The binder covers a patch of a bacterial HicA family toxin made up of a short stretch of helix and neighbouring loops, where charged side chains lie alongside valine and proline. The binder is an antibody Fv with a heavy chain (HC) and a light chain (LC). All structures and effects on binding are computational predictions, not measurements.

Target sequence: MKSYISREIIKILKDNGWEETGESRGSHHYFVNPDKPESGKVTVPHPRKDIPIATVKAIFKQAGIQF

Starting design: VH: EVQLVQSGAEVKKPGESLKISCKGSGYTSTRYNIGWVRQMPGKGLEWMGHIRLVNSDTRYSPSFQGQVTISADKSITTAYLQWSSLKASDTAMYYCARLLSLFKKPEGDPWGQGTLVTVSS VL: DIVMTQTPLSSPVTLGQPASISCRSSQSLLLNDMVNMLSWLQQRPGQPPRLLIYKGTNRASGVPDRFSGSGAGTDFTLKISRVEAEDVGVYYCMQTEGALWTFGGGTKVEIK

Computed backbone of the complex, before any changes:
């Protein structure tokens, strides 16, 4: 089963206009997008070498990014 | 410092096509969201649409949907605005501007210098 | 669509006196309870727009401290504490919340 490094997810988010807020809770980093205010804050566990695909799908679904 | 540099003024006839450009200089990111803004003579500012350079994600104002095409070439950090058939009513100043970062201080002024487009017979 | 209502339309001001410009939005410009997505622009005669204030209150680099922005959510104000001759021009508020950009109608500041 394919998994992802958190840095790769963050790159995809940033390429789609998501900006890191600088806030975190434990390993969870928050992102917001001025072009998508209705999507709220997206949370990425970081740093993580191996994020389960279910988590990746949830992140991209909330971000409105085609998986 | 980031600077948006637009292509030069254009004098055209009705029915001609036109493509004007907005190029980032300095350490311009392909992640920038670049908007196009029209200012008709003596009038205010009107948003036409915007594009994210890295993925060409494009939005149009309802007033300009189908009237212009916004595109990008991320390899040269350039956005474009184009008409397939110009009208005299397209005579205006056209600006590009980049969307500011939410959490970083702006790296220079976000506005290009403008491109005057004159369409007359 | 977010509607931006800017008042006054014209502000004739005596040199050295203050000017105040209001911008009201039909919806809150506070993105995710974090950032007010409101900018103030100056357009001097014959020039492109220039960023004055971003995120409601932050002065852009090189902008004199006589310019200040205040407000949040739906109500924002640009103040010029002492108007100088170089401040003549049209001032716009601009919102960039969501997928749309919207400008106020502009306020012409001129010396009387």
């Amino acid at each position: 089963m394919k998994s992802y490094i958190s840095r790769e997810i963050i790159k995809i988010l940033k390429d789609n206009g998501w900006e890191e807020t600088g806030e975190s809770r434990g390993s969870h980093h928050y992102f917001v997008n001025p072009d998508k205010p209705e999507s709220g804050k997206v949370t990425v566990p970081h740093p993580r070498k191996d994020i389960p695909i279910a988590t990746v799908k949830a992140i991209f679904k909330q971000a409105g990014i085609q998986f | 410092e980031v600077q948006l540099v637009q292509s030069g003024a254009e004098v055209k006839k009705p029915g001609e096509s036109l493509k004007i450009s907005c190029k980032g200089s300095g350490y311009t990111s392909t992640r920038y969201n670049i908007g196009w803004v029209r200012q008709m003579p003596g009038k205010g500012l009107e948003w036409m649409g915007h594009i994210r350079l890295v993925n060409s994600d494009t939005r149009y104002s309802p007033s300009f949907q189908g009237q212009v095409t916004i595109s990008a070439d991320k390899s040269i950090t350039t956005a474009y605005l184009q008409w397939s058939s110009l009208k005299a009513s397209d005579t205006a100043m056209y600006y590009c501007a980049r969307l500011l970062s939410l959490f970083k201080k702006p790296e220079g002024d976000p506005w290009g210098q403008g491109t005057l487009v004159t369409v007359s017979s | 669509d977010i509607v931006m209502t800017q008042t006054p339309l014209s502000s004739p001001v005596t040199l050295g006196q203050p000017a105040s410009i209001s911008c009201r939005s039909s919806q809150s410009l506070l993105l995710n309870d974090m950032v007010n997505m409101l900018s103030w622009l100056q357009q001097r005669p014959g020039q492109p727009p220039r960023l004055l204030i971003y995120k409601g209150t932050n002065r852009a680099s090189g902008v004199p401290d006589r310019f200040s922005g205040s407000g949040a959510g739906t109500d924002f104000t640009l103040k010029i504490s002492r108007v100088e001759a170089e401040d003549v021009g049209v001032y716009y508020c601009m919102q960039t919340e969501g997928a749309l950009w919207t400008f106020g109608g502009g306020t012409k500041v001129e010396i009387k």

Residues are numbered sequentially along each chain, not by an antibody scheme. Binder residues carry HC or LC, and those without a chain label belong to the target. Each round is compared with the parent, the best design up to that point.

## Round 1

LC M37L gives a better predicted binder. In this CDR-L1 position methionine only grazes target P34, whereas leucine packs against it, suggesting that the branched side chain fits the proline ring more closely.

Nearby, LC L31 gains contact with target V32, LC A99 meets D35, and LC N32 forms a hydrogen bond to the P37 backbone. Some HC contacts are lost, including the hydrogen bond from HC N33 to D35. The mutation is carried forward.

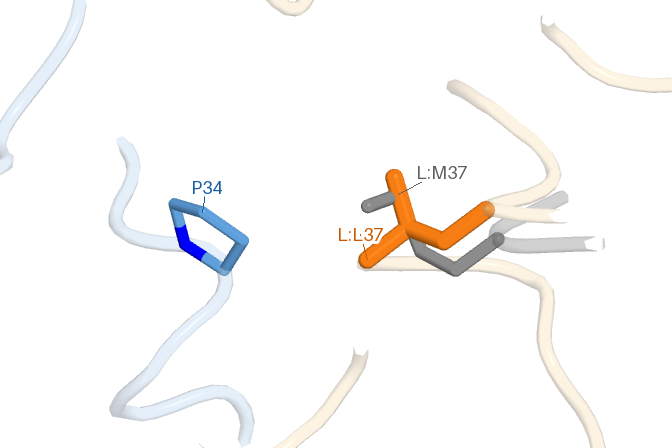
LC M37L beside target P34, with the old side chain in gray, the new one in orange and the target in blue. Throughout, dashed lines are the polar contacts of just the one model drawn; the description keeps to bonds found in a majority of the models.

## Round 2

LC L31M ranks lower than the parent. The CDR-L1 leucine lies across target V32, P34 and P37, while methionine keeps the first two and exchanges P37 for target N33. Although HC N33 regains its bond to D35, LC L37 loses P34, and LC N32 loses both G40 and its bond to P37. The longer, more flexible side chain may unsettle its neighbours. Leucine stays.

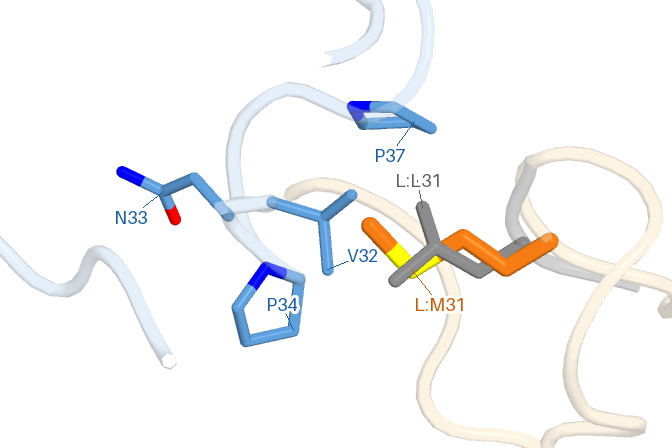
LC L31M with target V32, N33, P34 and P37.

## Round 3

Together, HC L102Y and LC L31M are predicted to diminish binding sharply. In the parent, HC L102 in CDR-H3 rests against target E19 and P34 and bonds to E19 through its backbone. The variant cannot be placed reliably on the target, so its contacts are unknown. Tyrosine may be too bulky here, since LC L31M alone costs less, but it is not tested separately. The parent is retained.

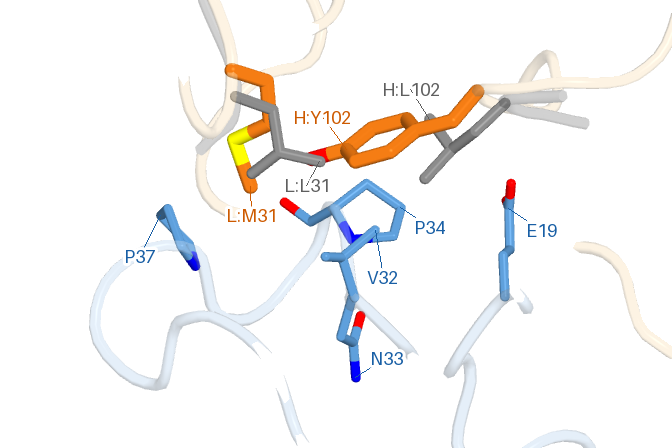
HC L102Y and LC L31M with target E19, V32, N33, P34 and P37.

## Round 4

The variant carrying LC L37V and LC A99I is a much poorer predicted binder. Valine, shorter than leucine, loses target P34 and finds no stable contact in its place. In CDR-L3, alanine touches D35 and bonds to it through the backbone, whereas isoleucine only brushes it. Too little reach at one site and too much bulk at the other could both contribute. Neither mutation is kept.

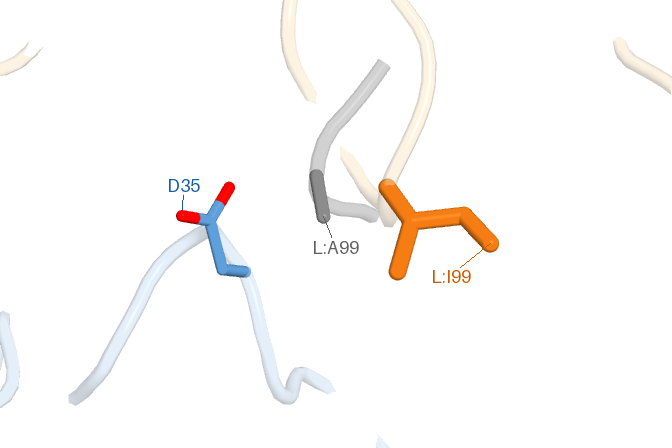
LC A99I beside target D35.

## Round 5

For HC N55S with HC F103H, the predicted effect is strongly negative. The parent's CDR-H2 asparagine bonds to the backbone of target D15, and its CDR-H3 phenylalanine spreads over E19, E20, T21 and V32. No dependable model of the new complex emerges. Serine may fall short of the backbone, and histidine offers a smaller, more polar ring, but their effects cannot be separated. Both are dropped.

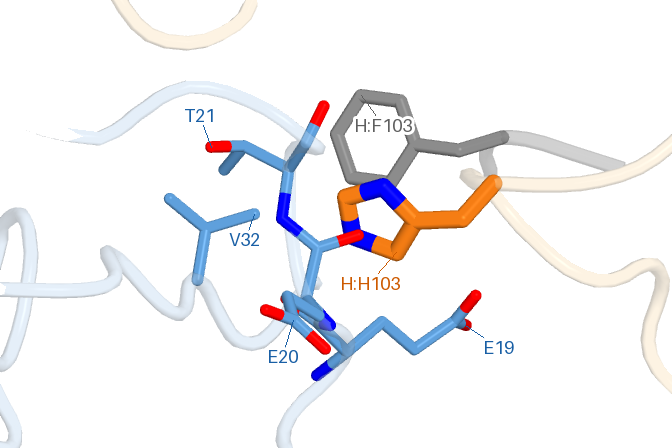
HC F103H, overlaid on the parent's pose, with target E19, E20, T21 and V32.

## Round 6

LC G98Y leaves predicted binding essentially unchanged. The backbone hydrogen bond between this CDR-L3 position and target P34 survives, and the tyrosine adds packing against P37. There appears to be room for a ring, though the extra contact brings no evident benefit. The parent keeps glycine.

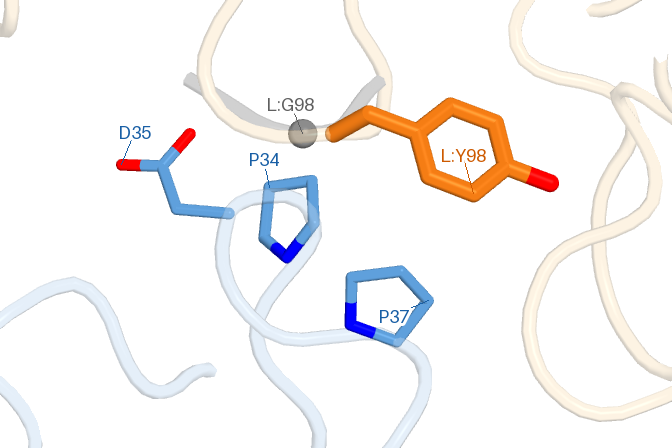
LC G98Y with target P34, D35 and P37.

## Round 7

The combination of HC R52L and LC M34W ranks far lower. In the parent, the CDR-H2 arginine skims target K14 through G17, while the CDR-L1 methionine lies against T21, E23 and K41. The variant's binding geometry is uncertain. Removing a charge beside a polar surface could be responsible, as could replacing a flexible chain with a rigid indole. The parent stands.

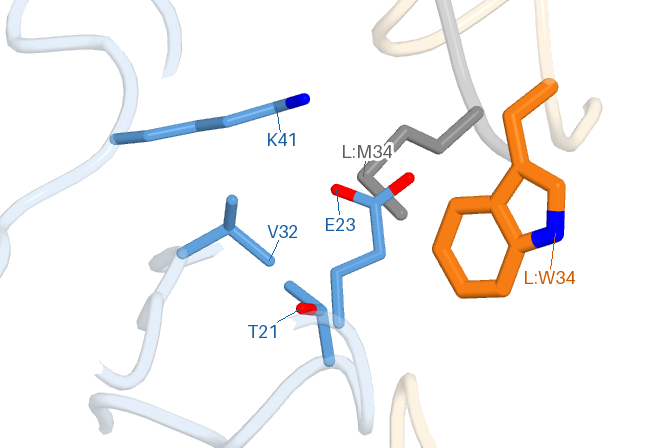
LC M34W, overlaid on the parent's pose, with target T21, E23, V32 and K41.

## Round 8

HC F103Y alone is predicted to diminish binding greatly. It adds only a hydroxyl to the ring that covers target E19, E20, T21 and V32, yet the Fv no longer adopts a well-defined position on the toxin. The site may accommodate polar groups poorly, which would also fit the histidine variant in round 5. Phenylalanine is retained.

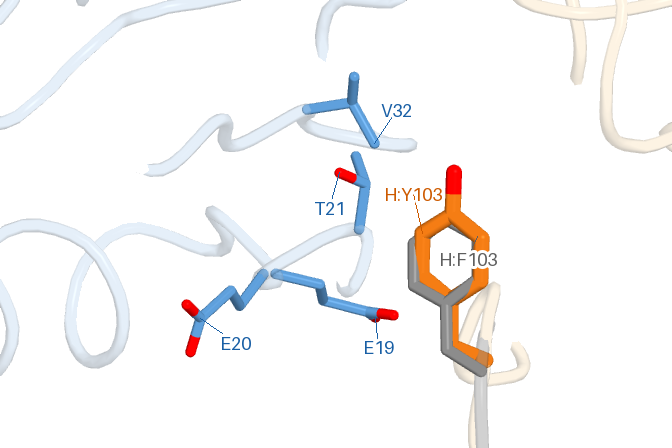
HC F103Y with target E19, E20, T21 and V32.

## Round 9

Pairing HC R31N with HC L102I yields a poorer predicted binder. In CDR-H1, asparagine replaces the arginine's salt bridge to target D15 with hydrogen bonds to D15 and the K14 backbone. Isoleucine preserves the leucine's contacts with E19 and P34, while LC N32 loses its bond to P37. The missing charge pair is a plausible cause, although a cost from isoleucine cannot be excluded. Neither is adopted.

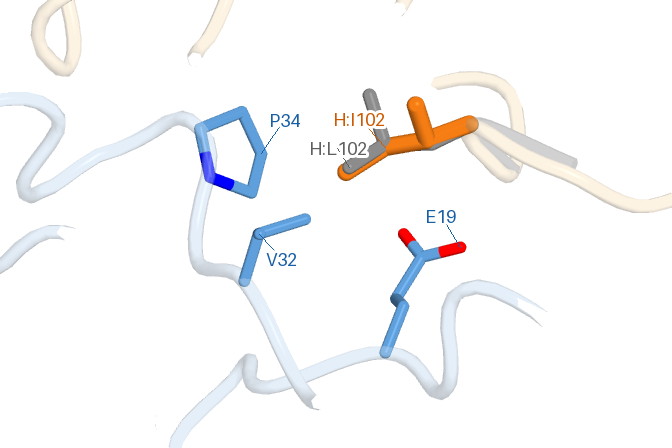
HC L102I with target E19, V32 and P34.

## Round 10

The predicted effect of HC R31S plus LC L31F is negative. Serine touches target D15 but cannot form a salt bridge, and phenylalanine covers V32, P34 and P37 as leucine does.

Contacts also shift elsewhere. Gains include a salt bridge from HC D57 to target K36, while HC N55 and LC N32 lose their bonds to the target backbone. As in round 9, the decline accompanies removal of HC R31, but neither round isolates it. The parent is unchanged.

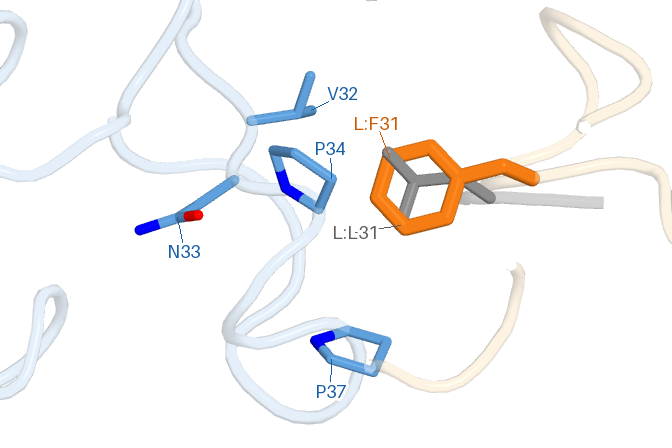
LC L31F with target V32, N33, P34 and P37.

## Round 11

With HC R52F, the design ranks much lower. Arginine makes only glancing contact with target K14, D15, N16 and G17, and the variant gives no trustworthy pose, so the contacts do not explain the size of the drop. Taken with round 7, the result suggests that hydrophobic side chains are ill suited to this polar patch. Arginine stays.

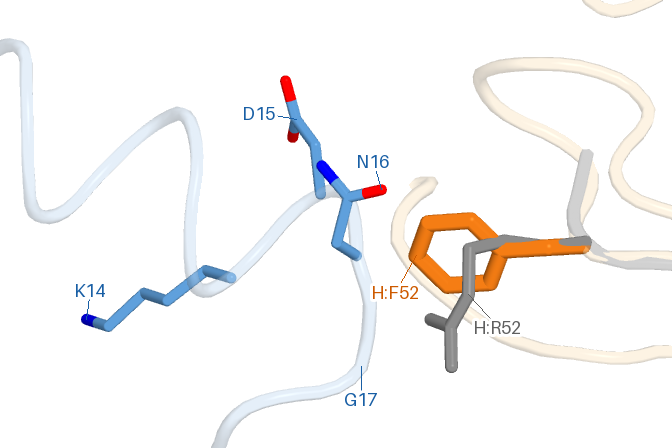
HC R52F, overlaid on the parent's pose, with target K14, D15, N16 and G17.

## Round 12

HC L102K makes a far poorer predicted binder. Lysine might seem a natural partner for target E19, but no reliable complex is obtained. Leucine packs against both E19 and P34, so the position probably calls for compact nonpolar bulk. This reading fits the preserved contacts with isoleucine and the steep decline of the tyrosine-containing variant. Lysine is not kept.

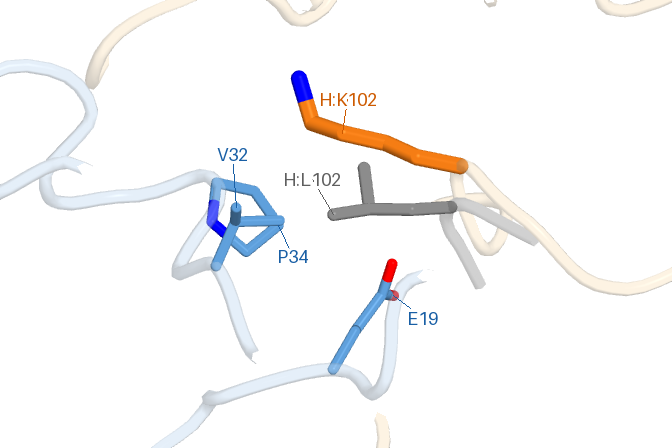
HC L102K with target E19, V32 and P34.

## Round 13

LC E97L is predicted to boost binding. Both side chains sit against target P37 from CDR-L3, so no new contact accounts for the gain. A likely explanation is that leucine suits the nonpolar proline ring better than glutamate, whose charge is costly to shield from water. This variant becomes the parent.

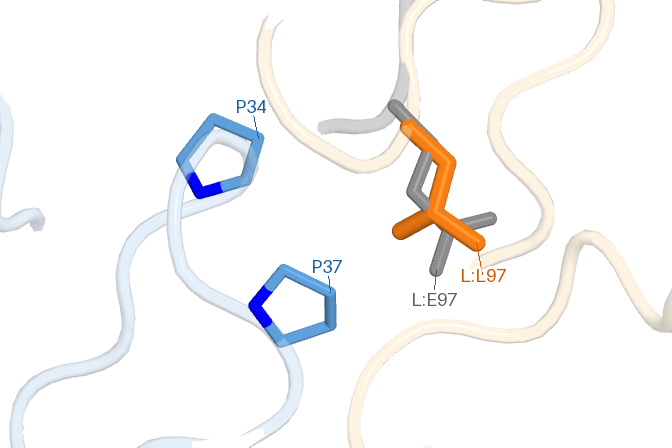
LC E97L with target P34 and P37.

## Round 14

The design with HC L99R and LC L97Y ranks higher than its parent. In CDR-H3, a leucine that scarcely reaches target P34 gives way to an arginine that forms a salt bridge with D35. The tyrosine maintains packing on P37, and aromatic rings often pair well with proline.

HC R52 also gains hydrogen bonds to the K14 and D15 backbones, while LC A99 loses its packing on D35 and HC R31 approaches the like charge of K11. The salt bridge may contribute to the gain, but neither mutation is tested alone. Both are carried forward.

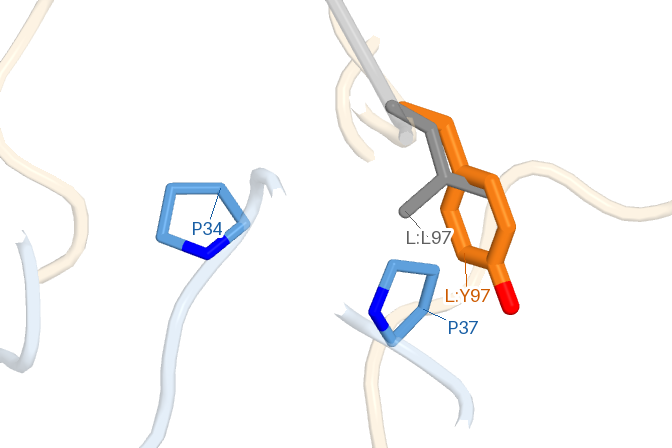
LC L97Y with target P34 and P37.

## Round 15

The predicted effect of HC S101P is roughly neutral. The CDR-H3 serine forms a hydrogen bond with target E19, which proline hardly contacts. HC N33 meanwhile regains its bond to D35, so either the changes offset each other or the serine's bond contributes little. Serine is retained.

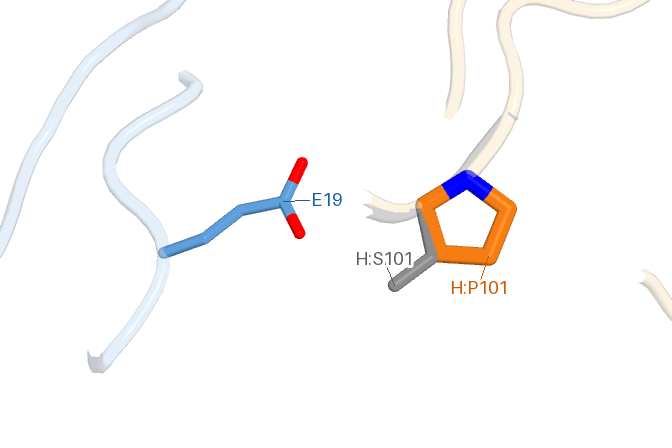
HC S101P beside target E19.

## Final design and target preferences

The best design is that of round 14, a far better predicted binder than the start, with a confidently modelled interface. It differs from the start by HC L99R, LC M37L and LC E97Y.

Final design: VH: EVQLVQSGAEVKKPGESLKISCKGSGYTSTRYNIGWVRQMPGKGLEWMGHIRLVNSDTRYSPSFQGQVTISADKSITTAYLQWSSLKASDTAMYYCARRLSLFKKPEGDPWGQGTLVTVSS VL: DIVMTQTPLSSPVTLGQPASISCRSSQSLLLNDMVNLLSWLQQRPGQPPRLLIYKGTNRASGVPDRFSGSGAGTDFTLKISRVEAEDVGVYYCMQTYGALWTFGGGTKVEIK

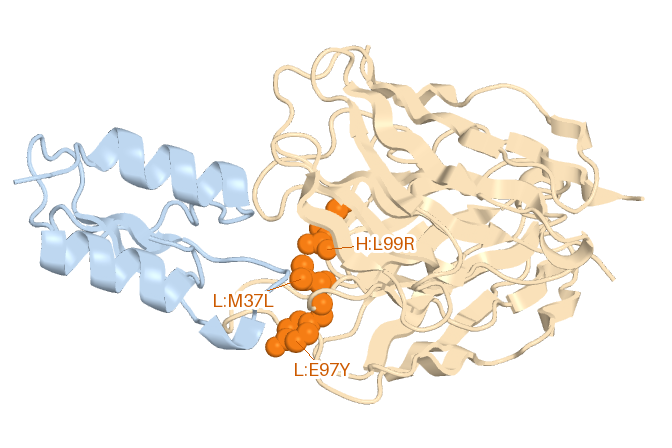
The final complex, with the target in pale blue, the binder in pale orange and the side chains that differ from the start as orange spheres.

The predictions favor close nonpolar packing over target V32, P34 and P37, supplied by leucines at LC 31, LC 37 and HC 102, phenylalanine at HC 103, and leucine or tyrosine in place of glutamate at LC 97. Around this patch they favor arginines: HC 31 paired with D15, HC 99 paired with D35, and HC 52 bonded to the helix backbone. Support for the first two comes only from paired mutations. LC 98 tolerates tyrosine and HC 101 tolerates proline, without clear gain.

The clearest changes to avoid are a hydroxyl on the HC 103 ring, lysine at HC 102, phenylalanine at HC 52 and, less severely, methionine at LC 31. Shortening LC 37 while enlarging LC 99 is also disfavored. Overall, the predicted preference is for well-fitted hydrophobic side chains on the target's valine and prolines, with positive charges directed at its aspartates.